# Reshaping a minibinder against pseudoazurin

The binder covered a patch of pseudoazurin, from Rhodobacterales, formed mostly by loops and an adjoining stretch of helix. A proline and a leucine offered nonpolar surface there, while asparagines, lysines and an arginine offered partners for hydrogen bonds and salt bridges.

Target sequence: MAEGTVHEVQMLNKHPDDKKKKNVFMPDIVRAMPGDTIRFVSVDKGHNSVSDKNMMPEGAEGWESKLSKDFEVTLTVEGTYGYYCTPHRSLGMVGLILVGDPSSNYEACKAAKQKGKAKKVYKDIFERADAMLAAEG

Starting minibinder, 91 residues: MNLSRAEKREIVRRGRRDPEFALRFFQKMPREDQKTVKAILQMTDEAFANFKASMTPEEREEYSVKIMMWRVLIREARAGNSGLLNAAMSQ

A model of the two together, with the target as the first chain:
């Protein structure tokens, strides 16, 4: 049996290519297959990863990592997953994972209520995710 | 929230004078906000400096009220009254 792919997501104080973008997951969109693992790396301290229960496919288990710790989660349920950093959520530190066929809850995730700067950040994320999915056919 | 600066200052003054008020204020915050405050206060100095630098002055002021209520509970625990902090942590 083949092992899934491990996708590294760095937790950063500043985006390496645009230092005006503070408190980011990089990449902030992960395209994954069922059985893949997301590895959140605490490159900078003061960040964690928490699944957004309003942005999860049915049947998936949530997660909440400890502050300033590396964390891995293996995702087997197809769908769309939103997540955030606890202290920086309203400041826009959010991300998106698309596992297999994301369509079951993709539109519900786009419609989910967001706090503060996360609204603008997710608008940008979903625009890029739309383009990514359209390119897949 | 939409509290005036004067209202924020009064809340801080009351919390400092009345640790039970500080506990009630903290417990009435949404659970997500409670988690945020706890996370902020567990940060290293460097991480906290980054958190502060990420906010507008208005955002810093709002968070400072929430943080001050938590700090009142810590002050009480350091003075030998850990019951208030324990109650806040058990939520």
């Amino acid at each position: 049996m083949a092992e899934g792919t491990v996708h590294e997501v760095q937790m950063l104080n500043k985006h390496p290519d645009d230092k005006k973008k503070k408190n980011v997951f990089m990449p902030d969109i992960v395209r994954a297959m069922p059985g893949d693992t997301i590895r959140f790396v605490s490159v900078d301290k003061g960040h964690n990863s928490v699944s957004d229960k309003n942005m999860m496919p049915e049947g998936a288990e949530g997660w909440e990592s400890k502050l300033s710790k590396d964390f891995e989660v293996t995702l087997t349920v197809e769908g769309t997953y939103g997540y955030y950093c606890t202290p920086h959520r309203s400041l826009g530190m959010v991300g998106l994972i698309l596992v297999g066929d994301p369509s079951s809850n993709y539109e519900a995730c786009k419609a989910a209520k967001q706090k503060g700067k996360a609204k603008k950040v997710y608008k940008d994320i979903f625009e890029r995710a739309d383009a990514m999915l359209a390119a897949e056919g | 929230m939409n509290l005036s600066r004067a209202e924020k200052r009064e809340i801080v003054r009351r919390g400092r004078r009345d640790p039970e008020f500080a506990l009630r204020f903290f417990q009435k915050m949404p659970r997500e906000d409670q988690k945020t405050v706890k996370a902020i206060l567990q940060m290293t100095d460097e991480a906290f400096a980054n958190f502060k630098a990420s906010m507008t002055p208005e955002e810093r002021e709002e968070y400072s009220v929430k943080i001050m209520m938590w700090r009142v509970l810590i002050r009480e625990a350091r003075a030998g009254n850990s019951g208030l902090l324990n109650a806040a942590m058990s939520q």

At the outset, the binder's helix 3 placed E32 against target R89 and K115, K35 against target E64, and T36 against target T86 and P87. Binder M43 and F51 also rested on target P87, and binder N50 and S54 hydrogen-bonded to target N23.

All structures and outcomes described here were predicted by a model, and none was measured in an experiment. Each step made one or more replacements in the current lead, the best binder up to that point, and was compared with it.

## Helix 5 and the loop after helix 3

Step 1 tried E59->L, and predicted affinity fell sharply. The helix 5 glutamate had only grazed target L91, so a leucine might have seemed a natural partner, yet the variant could not be placed on the target with confidence. The charge may have mattered, although that faint contact did not explain so large a loss.

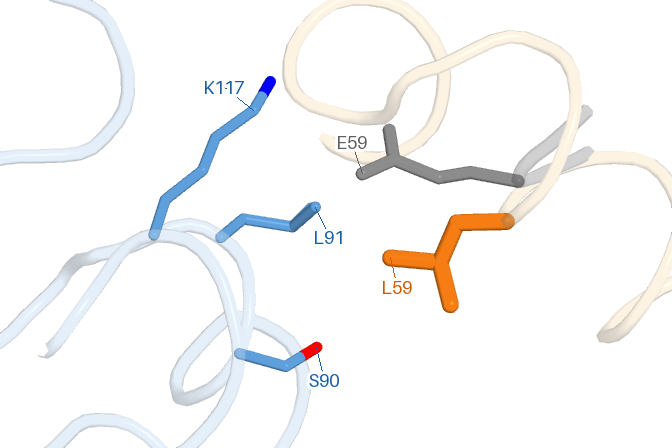
E59->L laid onto the earlier design's pose near target S90, L91 and K117, with the old side chain gray, the new one orange and target residues blue. In every panel, a dashed line is a polar contact in that particular model; the text follows the consensus of the predictions, so the two can differ.

Step 2, T44->D + W70->Y, ranked higher and became the current lead. Loop residue T44 had lacked a steady partner, whereas D44 lightly touched target K45, plausibly gaining from the opposite charge. Position 70 in helix 5 made no lasting contact in either form, and binder K35 lost its salt bridge to target E64. Both replacements were carried forward, and neither could be credited alone.

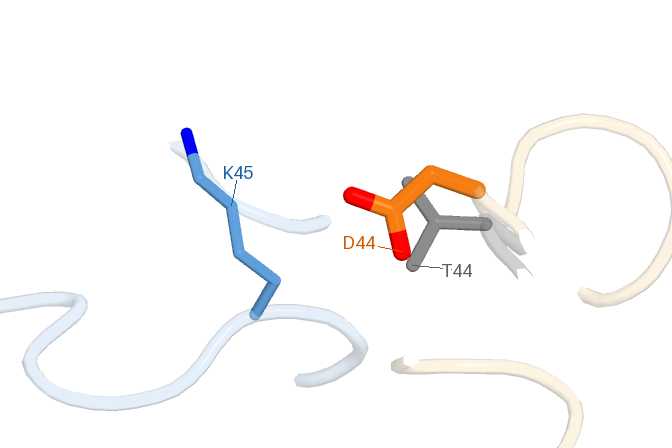
T44->D beside target K45.

With E20->L + D44->T + E62->D in step 3, predicted affinity decreased. Binder positions 20 and 62, in helices 2 and 5, had no stable target contact before or after, while restoring threonine removed the light touch on target K45. This was consistent with a useful aspartate at 44, but did not isolate it.

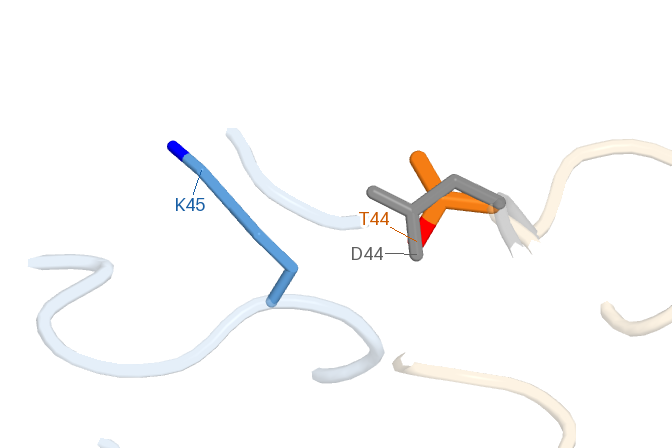
D44->T beside target K45.

## Helices 3 and 4 and the loop between them

In step 4, E32->Y + K35->L was inferior by the score. On helix 3, the salt bridges from E32 to target R89 and K115 gave way to glancing tyrosine contacts. Binder K35 had brushed target E64 and T86, and leucine reached only the latter. The lost charge pairing seemed the likelier cause, though the two replacements came together.

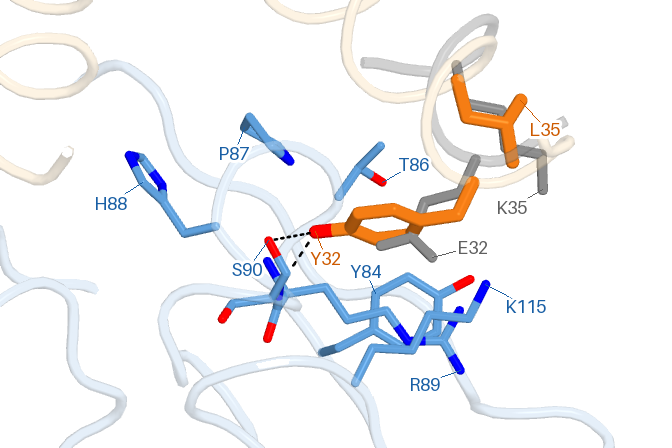
E32->Y + K35->L with target T86, P87, R89, K115 and their neighbours.

Step 5 made A47->G, and the design ranked far lower. The helix 4 alanine had packed against target K45, which glycine scarcely reached. Glycine has no side-chain carbon and also makes a helix less stable, so lost packing, a looser helix or both could have been responsible.

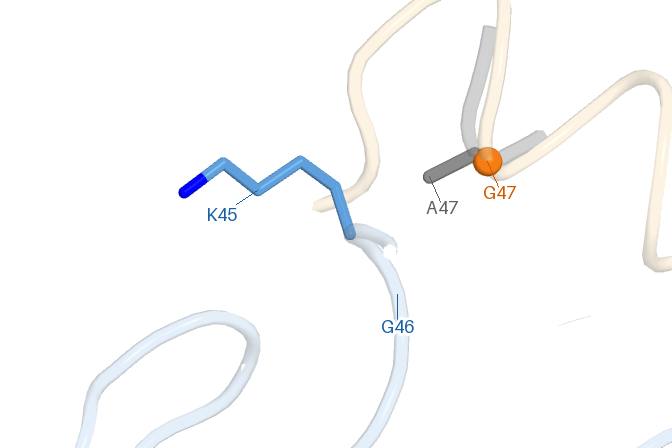
A47->G near target K45 and G46.

Predicted affinity fell with E32->V in step 6. Valine held no steady contact where glutamate had paired with target R89 and K115, and the return of the salt bridge between binder K35 and target E64 did not make up for it. As a single replacement, this pointed more directly to the value of a negative charge facing those basic residues.

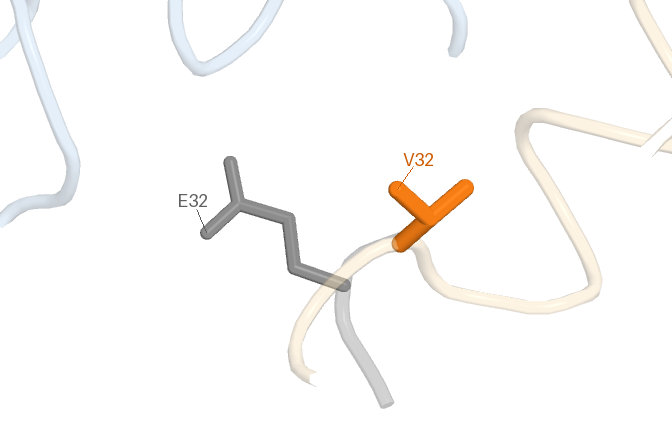
E32->V, with the old binder laid onto the new pose and no target residue close enough to draw.

M43->L, in step 7, left predicted affinity about the same and was not kept. This loop position moved from target P87 to target G46 and L67, while binder F51 and M55 gained packing against target L91. One set of nonpolar contacts had apparently been traded for another of similar worth.

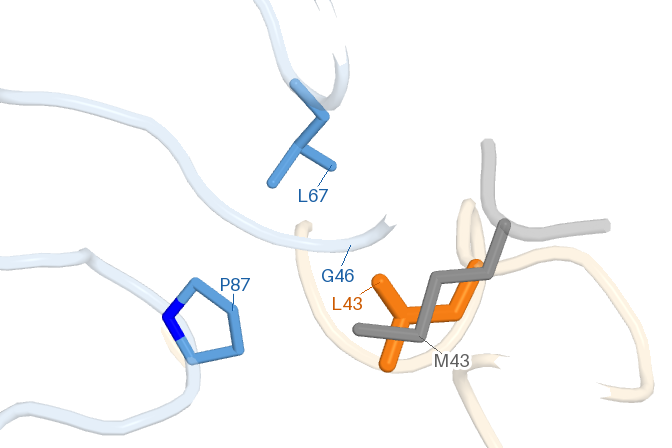
M43->L among target G46, L67 and P87.

Step 8 combined K35->R + S54->H and proved far inferior by the score. Where lysine had skimmed target E64 and T86, arginine put a positive charge near target R89. On helix 4, histidine lay against target K22 and L91 but gave up the serine's hydrogen bond to target N23. Repulsion and the missing bond were both plausible causes.

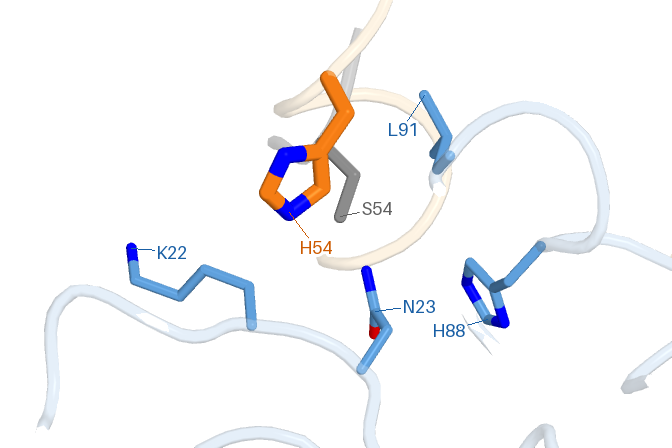
S54->H with target K22, N23, H88 and L91.

After E32->F + T36->N in step 9, predicted affinity decreased steeply. Binder E32 had supplied salt bridges to target R89 and K115, and T36 had sat against target P87, but no reliable binding pose emerged for the variant. Removing the charge while setting a polar amide beside the proline may have undermined helix 3 at two points.

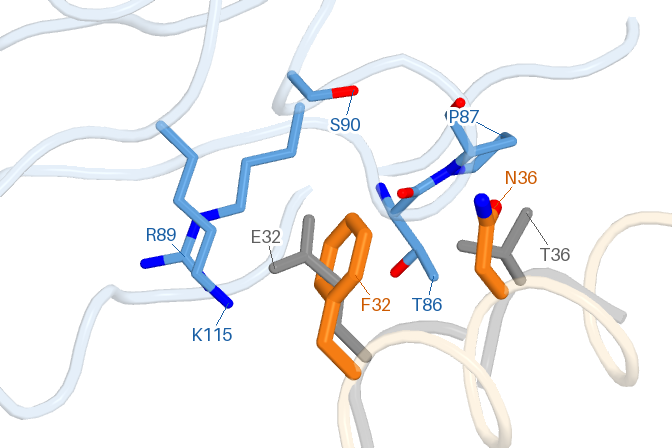
E32->F + T36->N laid onto the earlier design's pose, with target T86, P87, R89, S90 and K115.

Step 10 introduced T36->V + M43->L + F51->L, and predicted affinity rose. All three original side chains had packed against target P87. Afterwards, V36 lightly met target T86 and P87, and L51 skimmed target P87, H88 and L91. Binder L43 again settled on target G46 and L67, and binder Q42 joined it on L67.

Since M43->L alone had made little difference, the gain probably needed at least one of the other replacements, perhaps through reduced crowding around the proline. All three entered the current lead.

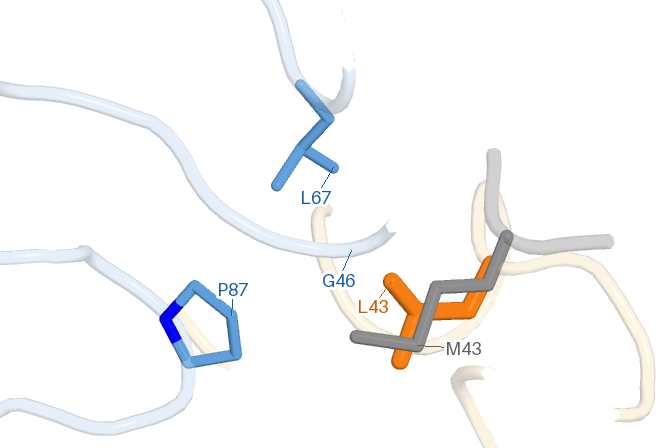
M43->L in the triple variant, with target G46, L67 and P87.

## Positions on and off the binding face

In step 11, D18->N ranked level with the current lead and was not retained. This loop position had no persistent target contact as either acid or amide, which fitted the apparent indifference to its charge.

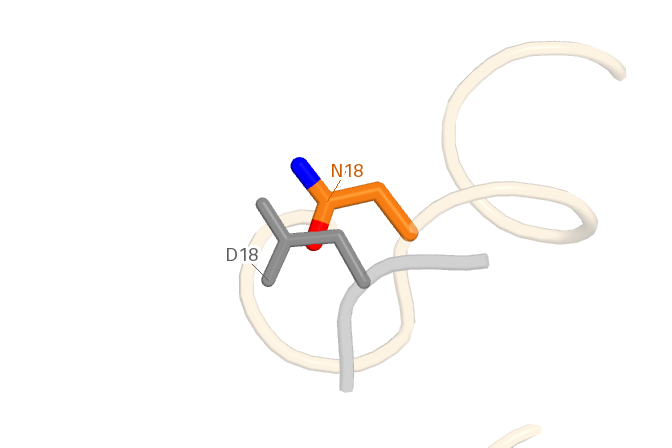
D18->N, with no target residue near enough to draw.

Step 12 tested E32->D, with essentially no change in predicted affinity. Aspartate kept the salt bridge that glutamate made to target R89, despite being one carbon shorter. Alongside the earlier variants here, this suggested that charge mattered more than reach. The current lead retained E32.

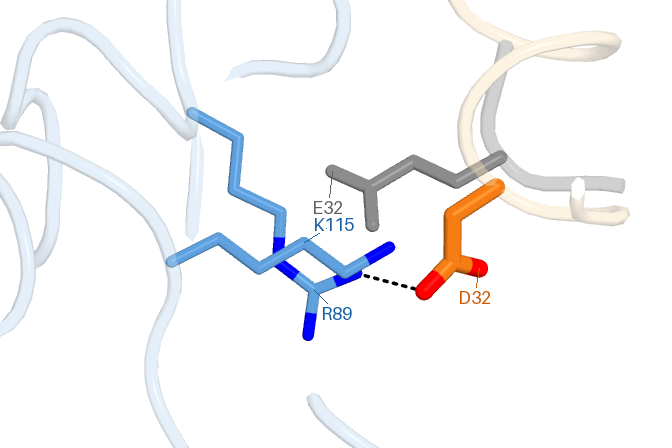
E32->D with target R89 and K115.

V37->A followed in step 13, and predicted affinity increased greatly. Neither side chain at this helix 3 position held a steady target contact, so direct contacts did not explain the result. Elsewhere, binder A39 gained packing on target P87, L51 on target H88 and S54 on target K22, while N50 lost its hydrogen bond to target N23. The smaller residue may have let the binder's helices settle differently against the target. This variant became the current lead.

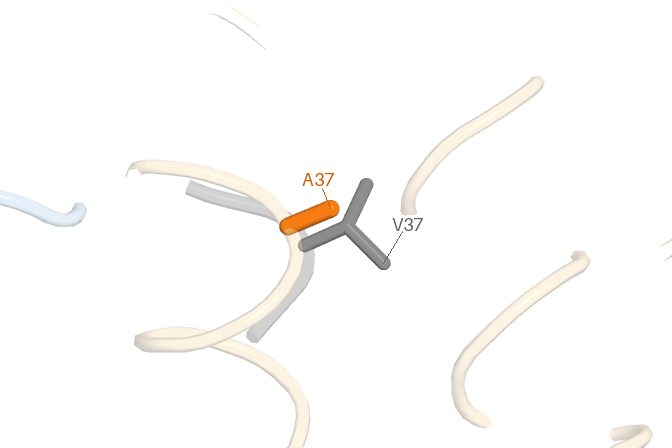
V37->A, with no target residue within drawing range.

## The surface facing target L67 and P87 to L91

Step 14, K35->Q + L43->A, ranked far lower. Binder K35 had only brushed target T86, whereas L43 had packed against target G46 and L67, and the variant's placement was too uncertain to read new contacts. Shortening the leucine probably removed useful nonpolar surface, but a contribution from the glutamine could not be excluded.

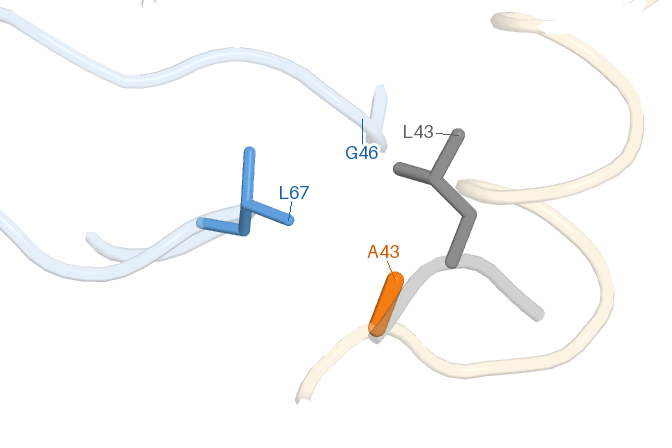
L43->A near target G46 and L67.

For E32->N + K35->R + Y63->R in step 15, predicted affinity fell a long way. Neutral N32 lost the salt bridge to target R89, while R35 grazed target T86 much as lysine had. On helix 5, R63 preserved the tyrosine's hydrogen bonds to target S90 and the backbone of target P87, but not its packing on target L91. Either loss could have mattered, as could a more positive binder facing a basic patch.

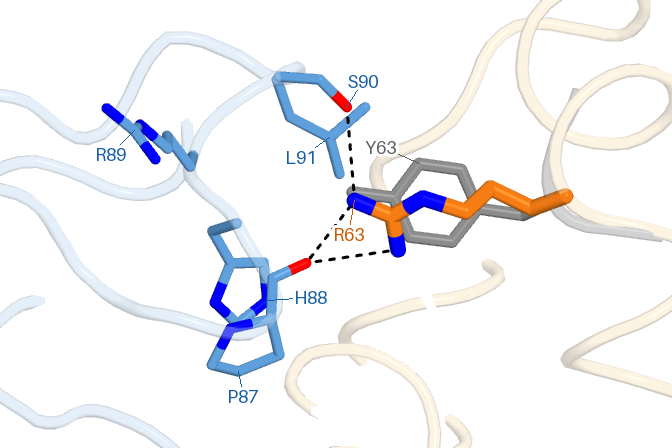
Y63->R with target P87, H88, R89, S90 and L91.

In step 16, A39->S + Q42->Y + Y63->F was markedly inferior by the score. Binder A39 had rested on target T86 and P87, and Q42 on target L67, while Y63 had combined its hydrogen bonds with packing on target L91. The variant had no trustworthy pose, so the cause remained open. Serine added polarity at a packed site, tyrosine added bulk, and phenylalanine lacked the hydroxyl needed for side-chain hydrogen bonding.

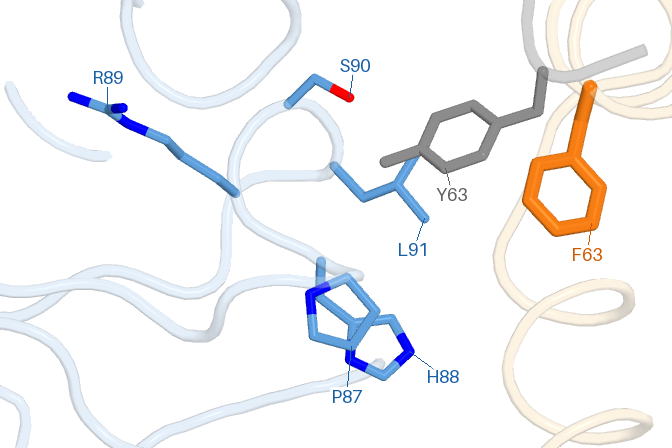
Y63->F with target P87, H88, R89, S90 and L91.

## The whole interface

The best design came from step 13 and carried T36->V + V37->A + M43->L + T44->D + F51->L + W70->Y. It ranked far higher than the starting binder, and its interface was predicted with confidence.

Final sequence: MNLSRAEKREIVRRGRRDPEFALRFFQKMPREDQKVAKAILQLDDEAFANLKASMTPEEREEYSVKIMMYRVLIREARAGNSGLLNAAMSQ

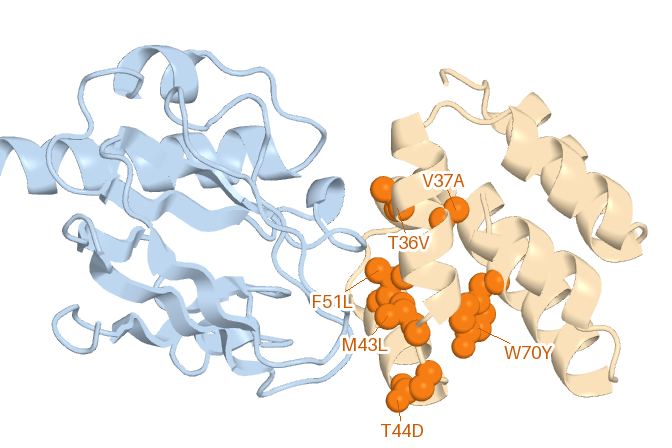
The final complex, with the target pale blue, the binder pale orange and side chains that differ from the start as orange spheres.

Against this target, the predictions favored compact nonpolar packing supported by acidic side chains. Binder position 32 did best with glutamate or aspartate facing target R89. Binder E59 paired with target K117 in the final complex, and D44 may have helped near target K45. The packing came from small alanines at 39 and 47, Q42 and L43 on target L67, L51 on target H88, and M55 on target L91. Hydroxyl-bearing side chains supplied hydrogen bonds, from S54 to target N23 and from Y63 to target P87 and S90. Alanine was strongly preferred over valine at binder position 37, even without a steady target contact.

The predictions disfavored swapping the acids at 32 or 59 for nonpolar residues and placing glycine at 47. With less certainty, because those replacements came in groups, they also argued against adding positive charge near target R89, shrinking binder L43, and disturbing the contacts of binder A39, Q42, S54 and Y63.